# Tuning a minibinder against glutaredoxin

Our starting design was an 82-residue minibinder aimed at glutaredoxin.

Target: MTSVVIVEREGCSDCANANDLLERIQQERRDLTVRHVQAADPLGRTIIAELSAVEVPVVLVNGHYVAQGAISESLLRERIGSTGHAVDDRTPEYRSKRPHDQDHHCDACNEMS

Starting binder: DYLRDAIEFFEGLDPDEPVFGPPESAAYVAREIYYVFPDEDDEERVRRLALRVLRNYAEEFGITEEMTIGEFIEVLREDLAQ

Co-folded model of the target and the binder:
């Protein structure tokens, strides 16, 4: 499970760009959750102060600061990939099976198919 | 959604207790901190951040650390109504 938190505000083009990136990555990985926090909210203000951030968006992956402001796609993907040990189909020599952790149940995947 | 959940939670506590006193108050907000910092092992850091969130809420409405849970619920209800 990879948890992404984005601290953002309305009318922020860098926030919109970061959210577009996160949506694309989320389509590729079913173990990615994204939480949106408004910068003005008490939680958002706390996060900004804790990280000494000076602009939005502020992005964390599993509680680790990634970047603020204009977010690099390659940096974001690297940080998300390193936490999830996701199978990268660009490196097939690993021979990773998609059912790598089949005895692992995903509670968030309680879907009615 | 957060505000309604918070109001429901705090309504189950003693309204005469200070909001910063009972460990249940910090424990409730700690869920939000663990949502942001899911791998955090340092419970004291989580508690400090949770109390900071509560203080940021209180500061927005001009409230002191001696605010009661009952008073905090009214703050949350006013915020929800906006």
């Amino acid at each position: 499970m990879t948890s992404v938190v984005i601290v953002e505000r309305e009318g922020c083009s860098d926030c919109a760009n970061a959210n577009d990136l996160l949506e694309r990555i989320q389509q590729e990985r079913r173990d990615l959750t994204v939480r949106h926090v408004q910068a003005a909210d008490p939680l958002g203000r706390t996060i900004i102060a804790e990280l000494s951030a000076v602009e939005v968006p502020v992005v964390l992956v599993n509680g680790h600061y990634v970047a603020q402001g204009a977010i690099s796609e390659s940096l974001l993907r690297e940080r998300i990939g390193s936490t999830g040990h996701a199978v990268d189909d660009r490196t097939p020599e690993y021979r990773s099976k998609r059912p790598h952790d089949q005895d692992h149940h995903c509670d968030a995947c309680n879907e009615m198919s | 959604d957060y505000l309604r959940d918070a109001i429901e939670f705090f309504e189950g506590l003693d309204p005469d207790e200070p909001v910063f006193g009972p460990p249940e108050s910090a424990a409730y907000v700690a869920r939000e901190i663990y949502y942001v910092f899911p791998d955090e092992d340092d419970e004291e850091r989580v508690r400090r951040l949770a109390l900071r969130v509560l203080r940021n809420y209180a500061e927005e409405f001009g409230i002191t650390e001696e605010m009661t849970i009952g008073e905090f619920i009214e703050v949350l209800r006013e915020d929800l109504a906006q």

The binder sat against a target helix and the neighboring strands. From its second helix, V36 rested on target V5, L43 and I47, while E32 and Y35 met target R35. In the following loop, F37 lay against target L60 and G63, and P38 against target N62. The binder's third helix ran along target P42, L43, R45, T46 and E50.

Nothing was tested at the bench: all structures and effects on binding were computed. Each round modified the best design so far, the baseline, and was compared with it.

## Round 1: E32Y/R45Y/N56Q/Y57I

We began with E32Y/R45Y/N56Q/Y57I, which ranked worse. Binder E32 and R45 had formed salt bridges with target R35 and E50, which tyrosines cannot replace. Binder N56 had hydrogen-bonded to target T46, and Y57 had leaned on target P42. The variant could not be placed reliably, so lost charge pairing was only one possible cause.

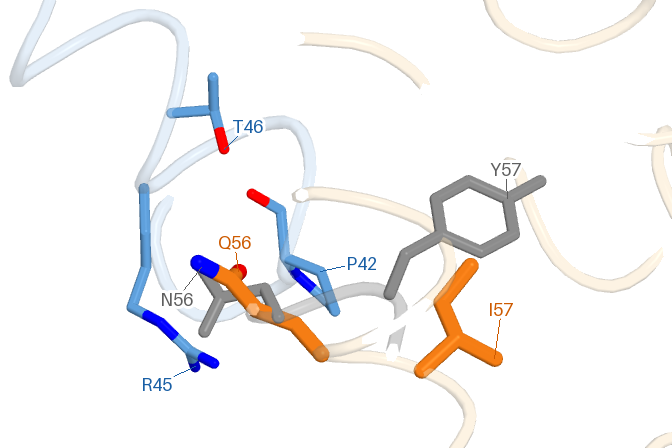
N56Q and Y57I near target P42, R45 and T46, with old side chains gray, new ones orange and target residues blue. These views use one predicted model apiece and draw its polar contacts as dashes; a bond that most other predictions lack is treated as absent in the text.

## Round 2: F37H/D39T/R45K/E60Q

F37H/D39T/R45K/E60Q ranked far worse, again without a dependable pose. Binder D39 and E60 had only grazed the target, and lysine kept the charge that faced target E50. One suspect was F37H, which put a polar ring where phenylalanine had covered target L60 and G63.

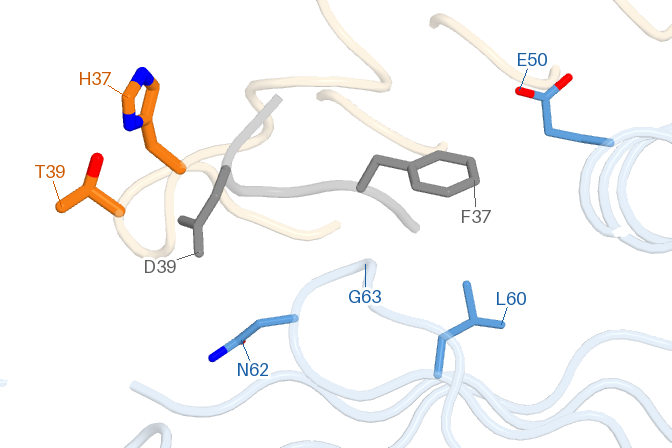
F37H and D39T, overlaid on the earlier pose, with target E50, L60, N62 and G63.

## Round 3: V36E/F37Y

The pair V36E/F37Y also fell far below the baseline, and its placement was uncertain. Binder V36 had nestled among target V5, L43 and I47, where burying a carboxylate would probably be costly. Tyrosine also added a hydroxyl to the ring that had faced target L60, so either substitution could have mattered.

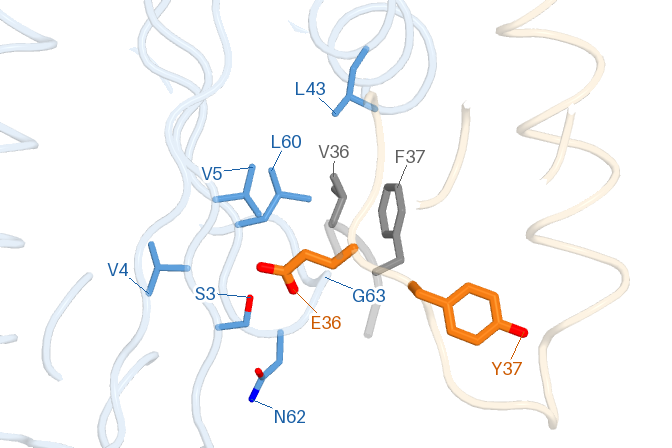
V36E and F37Y, overlaid on the earlier pose, with target residues including V5, L43, L60 and G63.

## Round 4: P18D/P22V

P18D/P22V ranked far better and became the baseline. Neither loop position held a steady contact with the target, before or after, although binder E60 now settled against target P42. That addition hardly explained so large a gain. Replacing rigid prolines may have helped the binder's own fold.

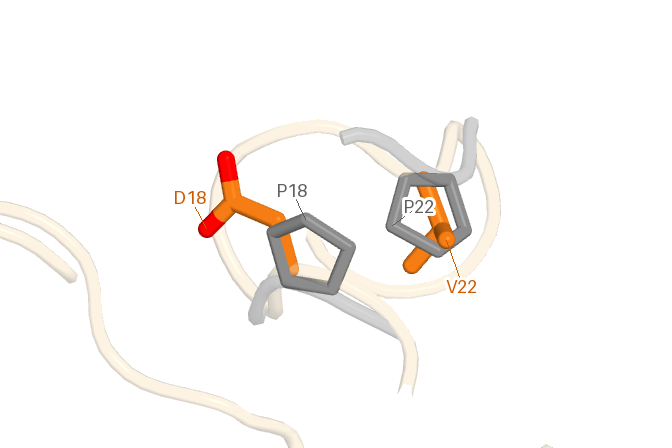
P18D and P22V, with the old binder overlaid on the new pose and no target residue near enough to draw.

## Round 5: R31L/D39T/R52S/N56L

With R31L/D39T/R52S/N56L, the ranking became far worse and no trustworthy pose emerged. Binder N56 had hydrogen-bonded to the target's P42 backbone, R45 and T46, and a leucine side chain offers no such bonds. Serine also shortened binder R52, which had rested on target T46. Binder R31 and D39 had contributed little direct contact.

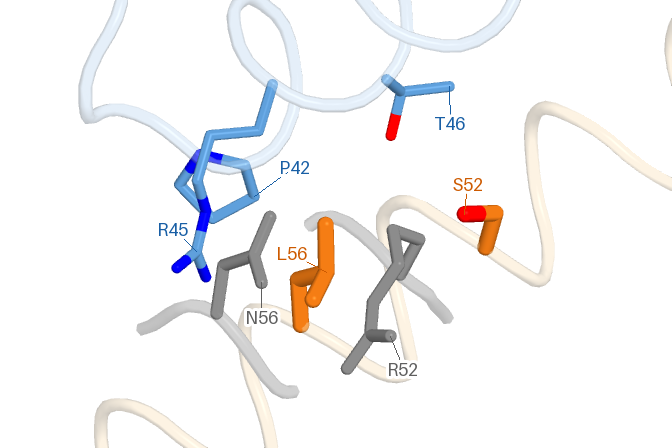
N56L and R52S beside target P42, R45 and T46.

## Round 6: D39S/R48E

Next came D39S/R48E, which ranked far worse. Binder position 39 still brushed target N62, but position 48 lost its salt bridge to target E50, and the bridge from binder E59 to target R45 disappeared too. The charge reversal was the likelier culprit, since it set one acid near another.

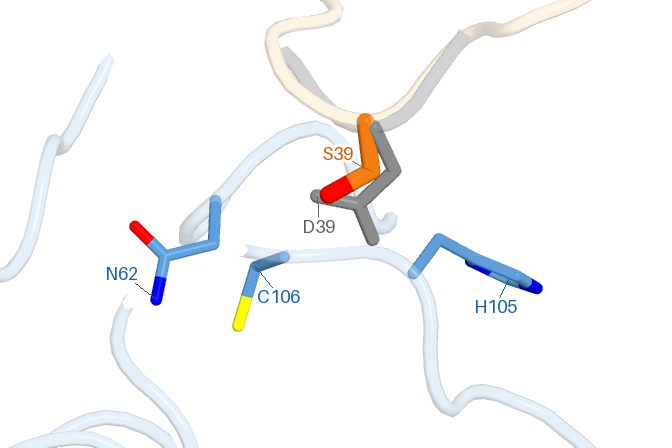
D39S near target N62, H105 and C106, with the old binder overlaid on the new pose.

## Round 7: D39P/E60N

D39P/E60N landed far behind the baseline, with no reliable placement. Binder D39 had skimmed target N62 and H64, and E60 had lain against target P42. Proline may have strained the loop beside binder P38, though these modest contacts left the size of the drop unexplained.

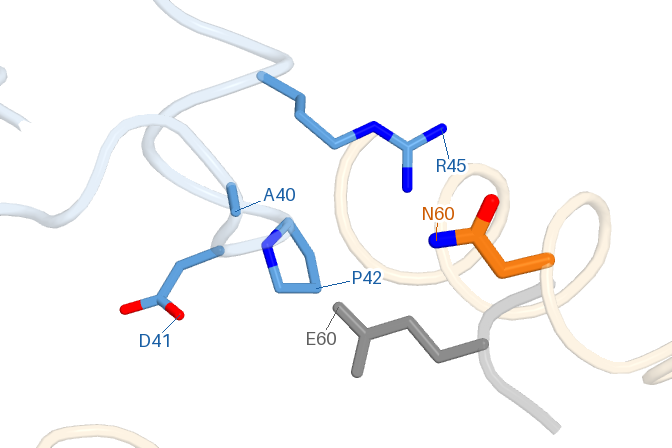
E60N near target A40, D41, P42 and R45.

## Round 8: D39G/V75G

The two glycines of D39G/V75G ranked better, and we carried them forward. Binder position 39 gave up its light touch on target N62 and H64, while position 75, in the fourth helix, stayed clear of the target. Binder V36 also lost target V5, and E60 lost target P42. Contacts therefore did not explain the gain, though glycine may have eased the loop's turn.

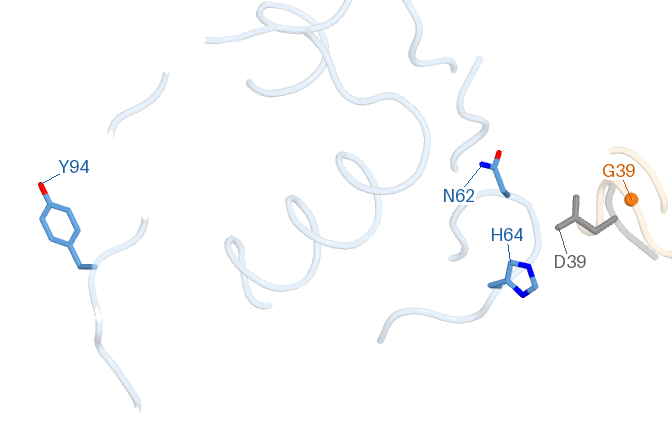
D39G near target N62, H64 and Y94.

## Round 9: G21V/S25A/Y35E/R52N

G21V/S25A/Y35E/R52N ranked better and took over as the baseline. Binder Y35 had simply lain against target R35, whereas glutamate formed a salt bridge with it, alongside binder E32. The shorter N52 only grazed target T46, and binder positions 21 and 25 made no steady contact. The pose shifted, and binder V36 regained target V5. The new charge pair was a plausible contributor, but it was not tested alone.

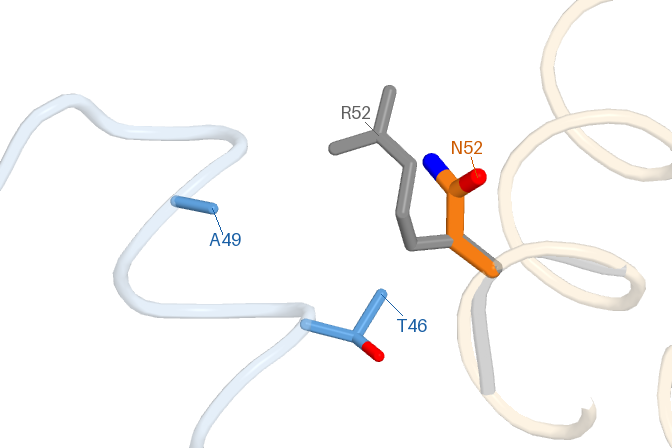
R52N beside target T46 and A49.

## Round 10: E35Q/V53R

For E35Q/V53R, the result was a far worse ranking. Glutamine reduced the salt bridge with target R35 to a hydrogen bond. Binder V53 had fitted against target P42, L43 and T46, and the long, charged arginine kept P42 and L43 but lost T46. In the shifted pose, binder E60 paired with target R45, evidently without making up the difference.

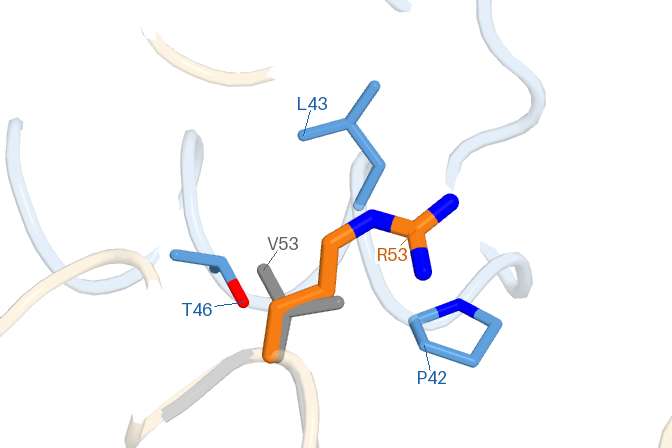
V53R against target P42, L43 and T46.

## Round 11: E32I/N52G

E32I/N52G ranked far worse. Isoleucine traded binder E32's salt bridge with target R35 for nonpolar contact with R35 and L43. Position 52 still just reached target T46, but glycine may have weakened the binder's third helix. The pose moved, bringing binder E60 back onto target P42.

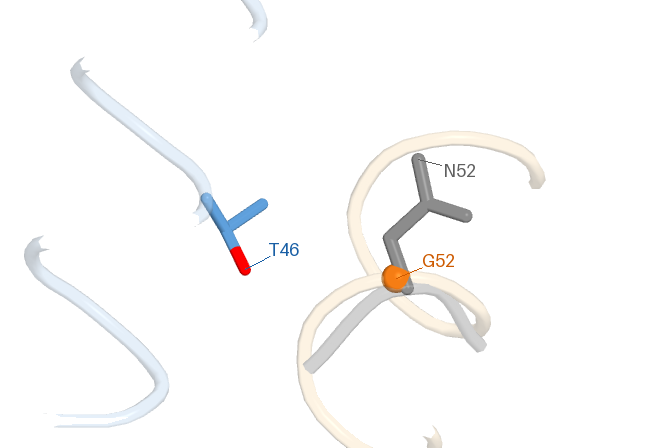
N52G beside target T46.

## Round 12: E32F/I33V/E35D/F37R

The combination E32F/I33V/E35D/F37R dropped far down the ranking and could not be positioned with confidence. It removed one acid facing target R35 and shortened the other. It also trimmed binder I33, which had brushed target L43, and put a charge where F37 had covered target L60. Any of these could have contributed.

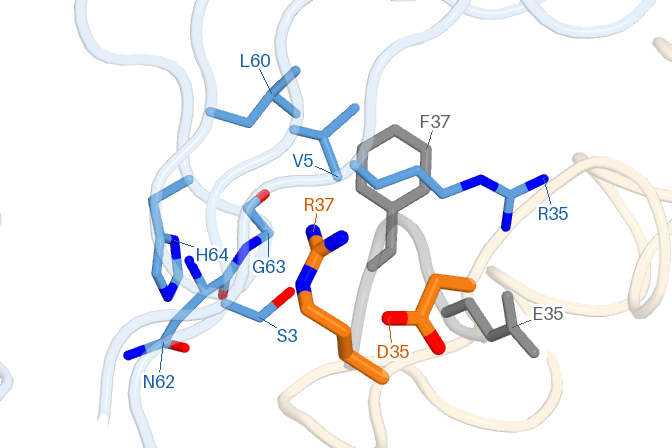
F37R and E35D, overlaid on the earlier pose, with target residues including R35, L60 and G63.

## Round 13: E32I/N56F

Trying E32I/N56F gave a far worse ranking. The pose shifted, and binder I32 touched target L43 with no bridge to R35. Phenylalanine lay across target P42, R45 and T46, but lacked asparagine's hydrogen bonds to the P42 backbone and T46. Nonpolar contact appeared to be a poor exchange for these polar links.

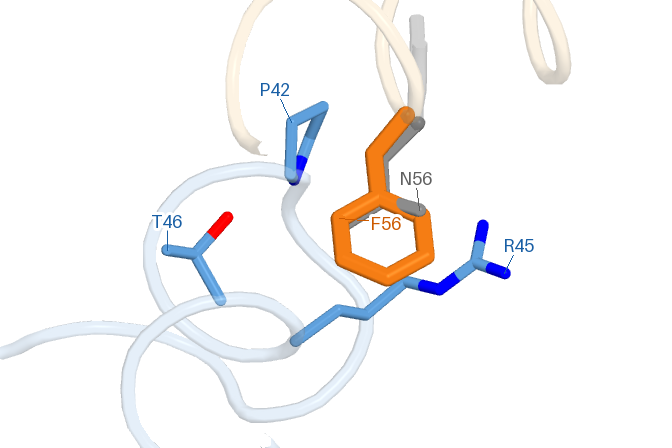
N56F against target P42, R45 and T46.

## Round 14: I33V/E35Y/G39D/V46I

I33V/E35Y/G39D/V46I came out far worse than the baseline. In a shifted pose, the restored tyrosine leaned on target R35 without a salt bridge, and the restored aspartate grazed target N62. Binder V33 no longer reached target L43, and binder position 46 stayed out of contact. The result fitted a preference for E35 and G39 without isolating either.

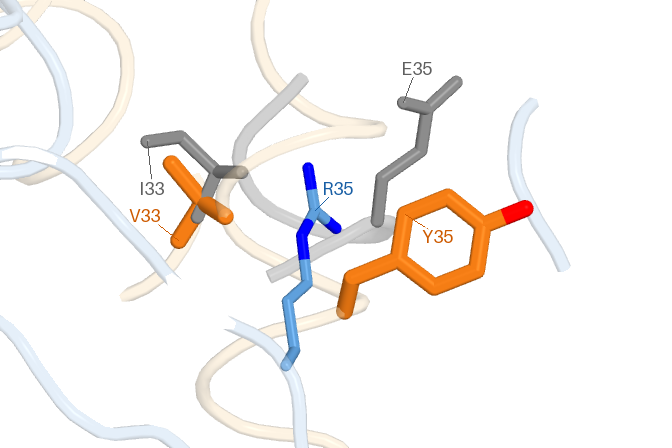
E35Y and I33V with target R35, the old binder overlaid on the new pose.

## Round 15: P38L/R48E/L49F/V53H

P38L/R48E/L49F/V53H ranked far worse and yielded no dependable pose. Binder P38 had rested on target N62, and R48 had paired with target E50, which glutamate would tend to repel. Binder L49 and V53 had lined the target helix around T46, where larger rings may have been too crowded.

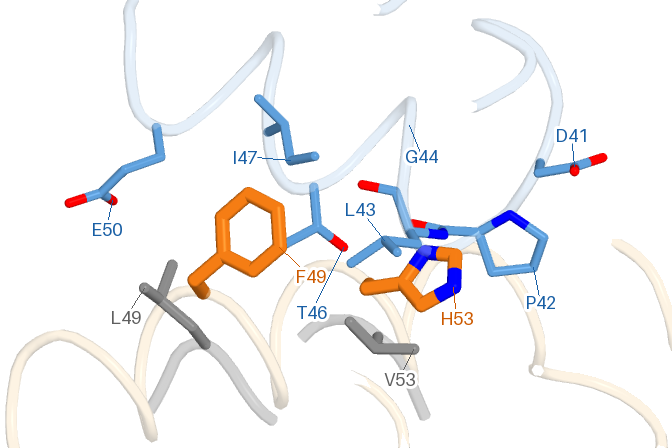
V53H and L49F, overlaid on the earlier pose, with target residues including P42, L43, T46 and E50.

## Round 16: E35N/V53F

E35N/V53F finished far below the baseline, its placement unresolved. Asparagine removed a charge that had paired with target R35, and phenylalanine added bulk where valine had met target P42, L43 and T46. As in round 10, both positions changed together, so their effects could not be separated.

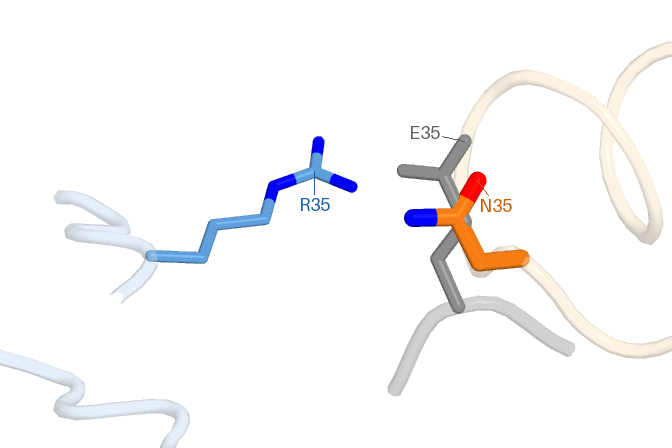
E35N, overlaid on the earlier pose, with target R35.

## What glutaredoxin wants from a binder

The best design came from round 9 and carried P18D/G21V/P22V/S25A/Y35E/D39G/R52N/V75G. It ranked far better than the start, with a confidently predicted interface.

Final binder: DYLRDAIEFFEGLDPDEDVFVVPEAAAYVAREIYEVFPGEDDEERVRRLALNVLRNYAEEFGITEEMTIGEFIEGLREDLAQ

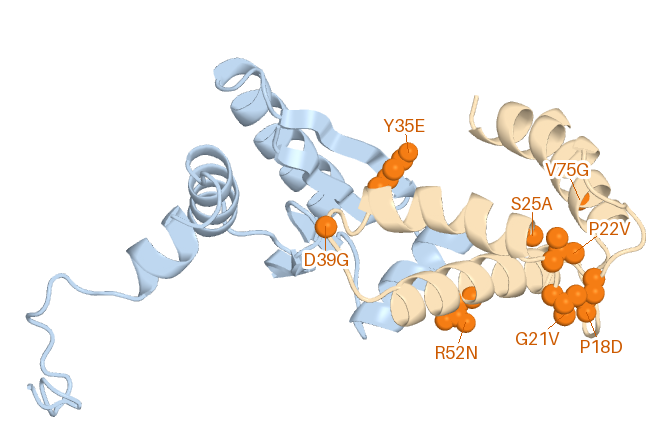
The final complex, with the target pale blue, the binder pale orange and side chains that differ from the start as orange spheres.

The predictions favored a nonpolar center: binder V36 on target V5, L43 and I47, F37 on target L60 and G63, and L49 and V53 along the target helix. Binder P38 and Y57 flanked it, on target N62 and P42 respectively.

Around that center, they favored complementary charges, with binder E32 and E35 facing target R35, binder R45 and R48 facing target E50, and binder E59 facing target R45. Binder N56 supplied a small amide that hydrogen-bonded to the target's P42 backbone and T46. The gains also included loop substitutions with little or no target contact, so the binder's own shape probably mattered too.

Because substitutions always came in groups, each preference remains an inference. Still, the predictions argued against removing the acids facing target R35, reversing binder R48, adding polarity at binder V36 or F37, enlarging binder V53, or making binder N56 nonpolar.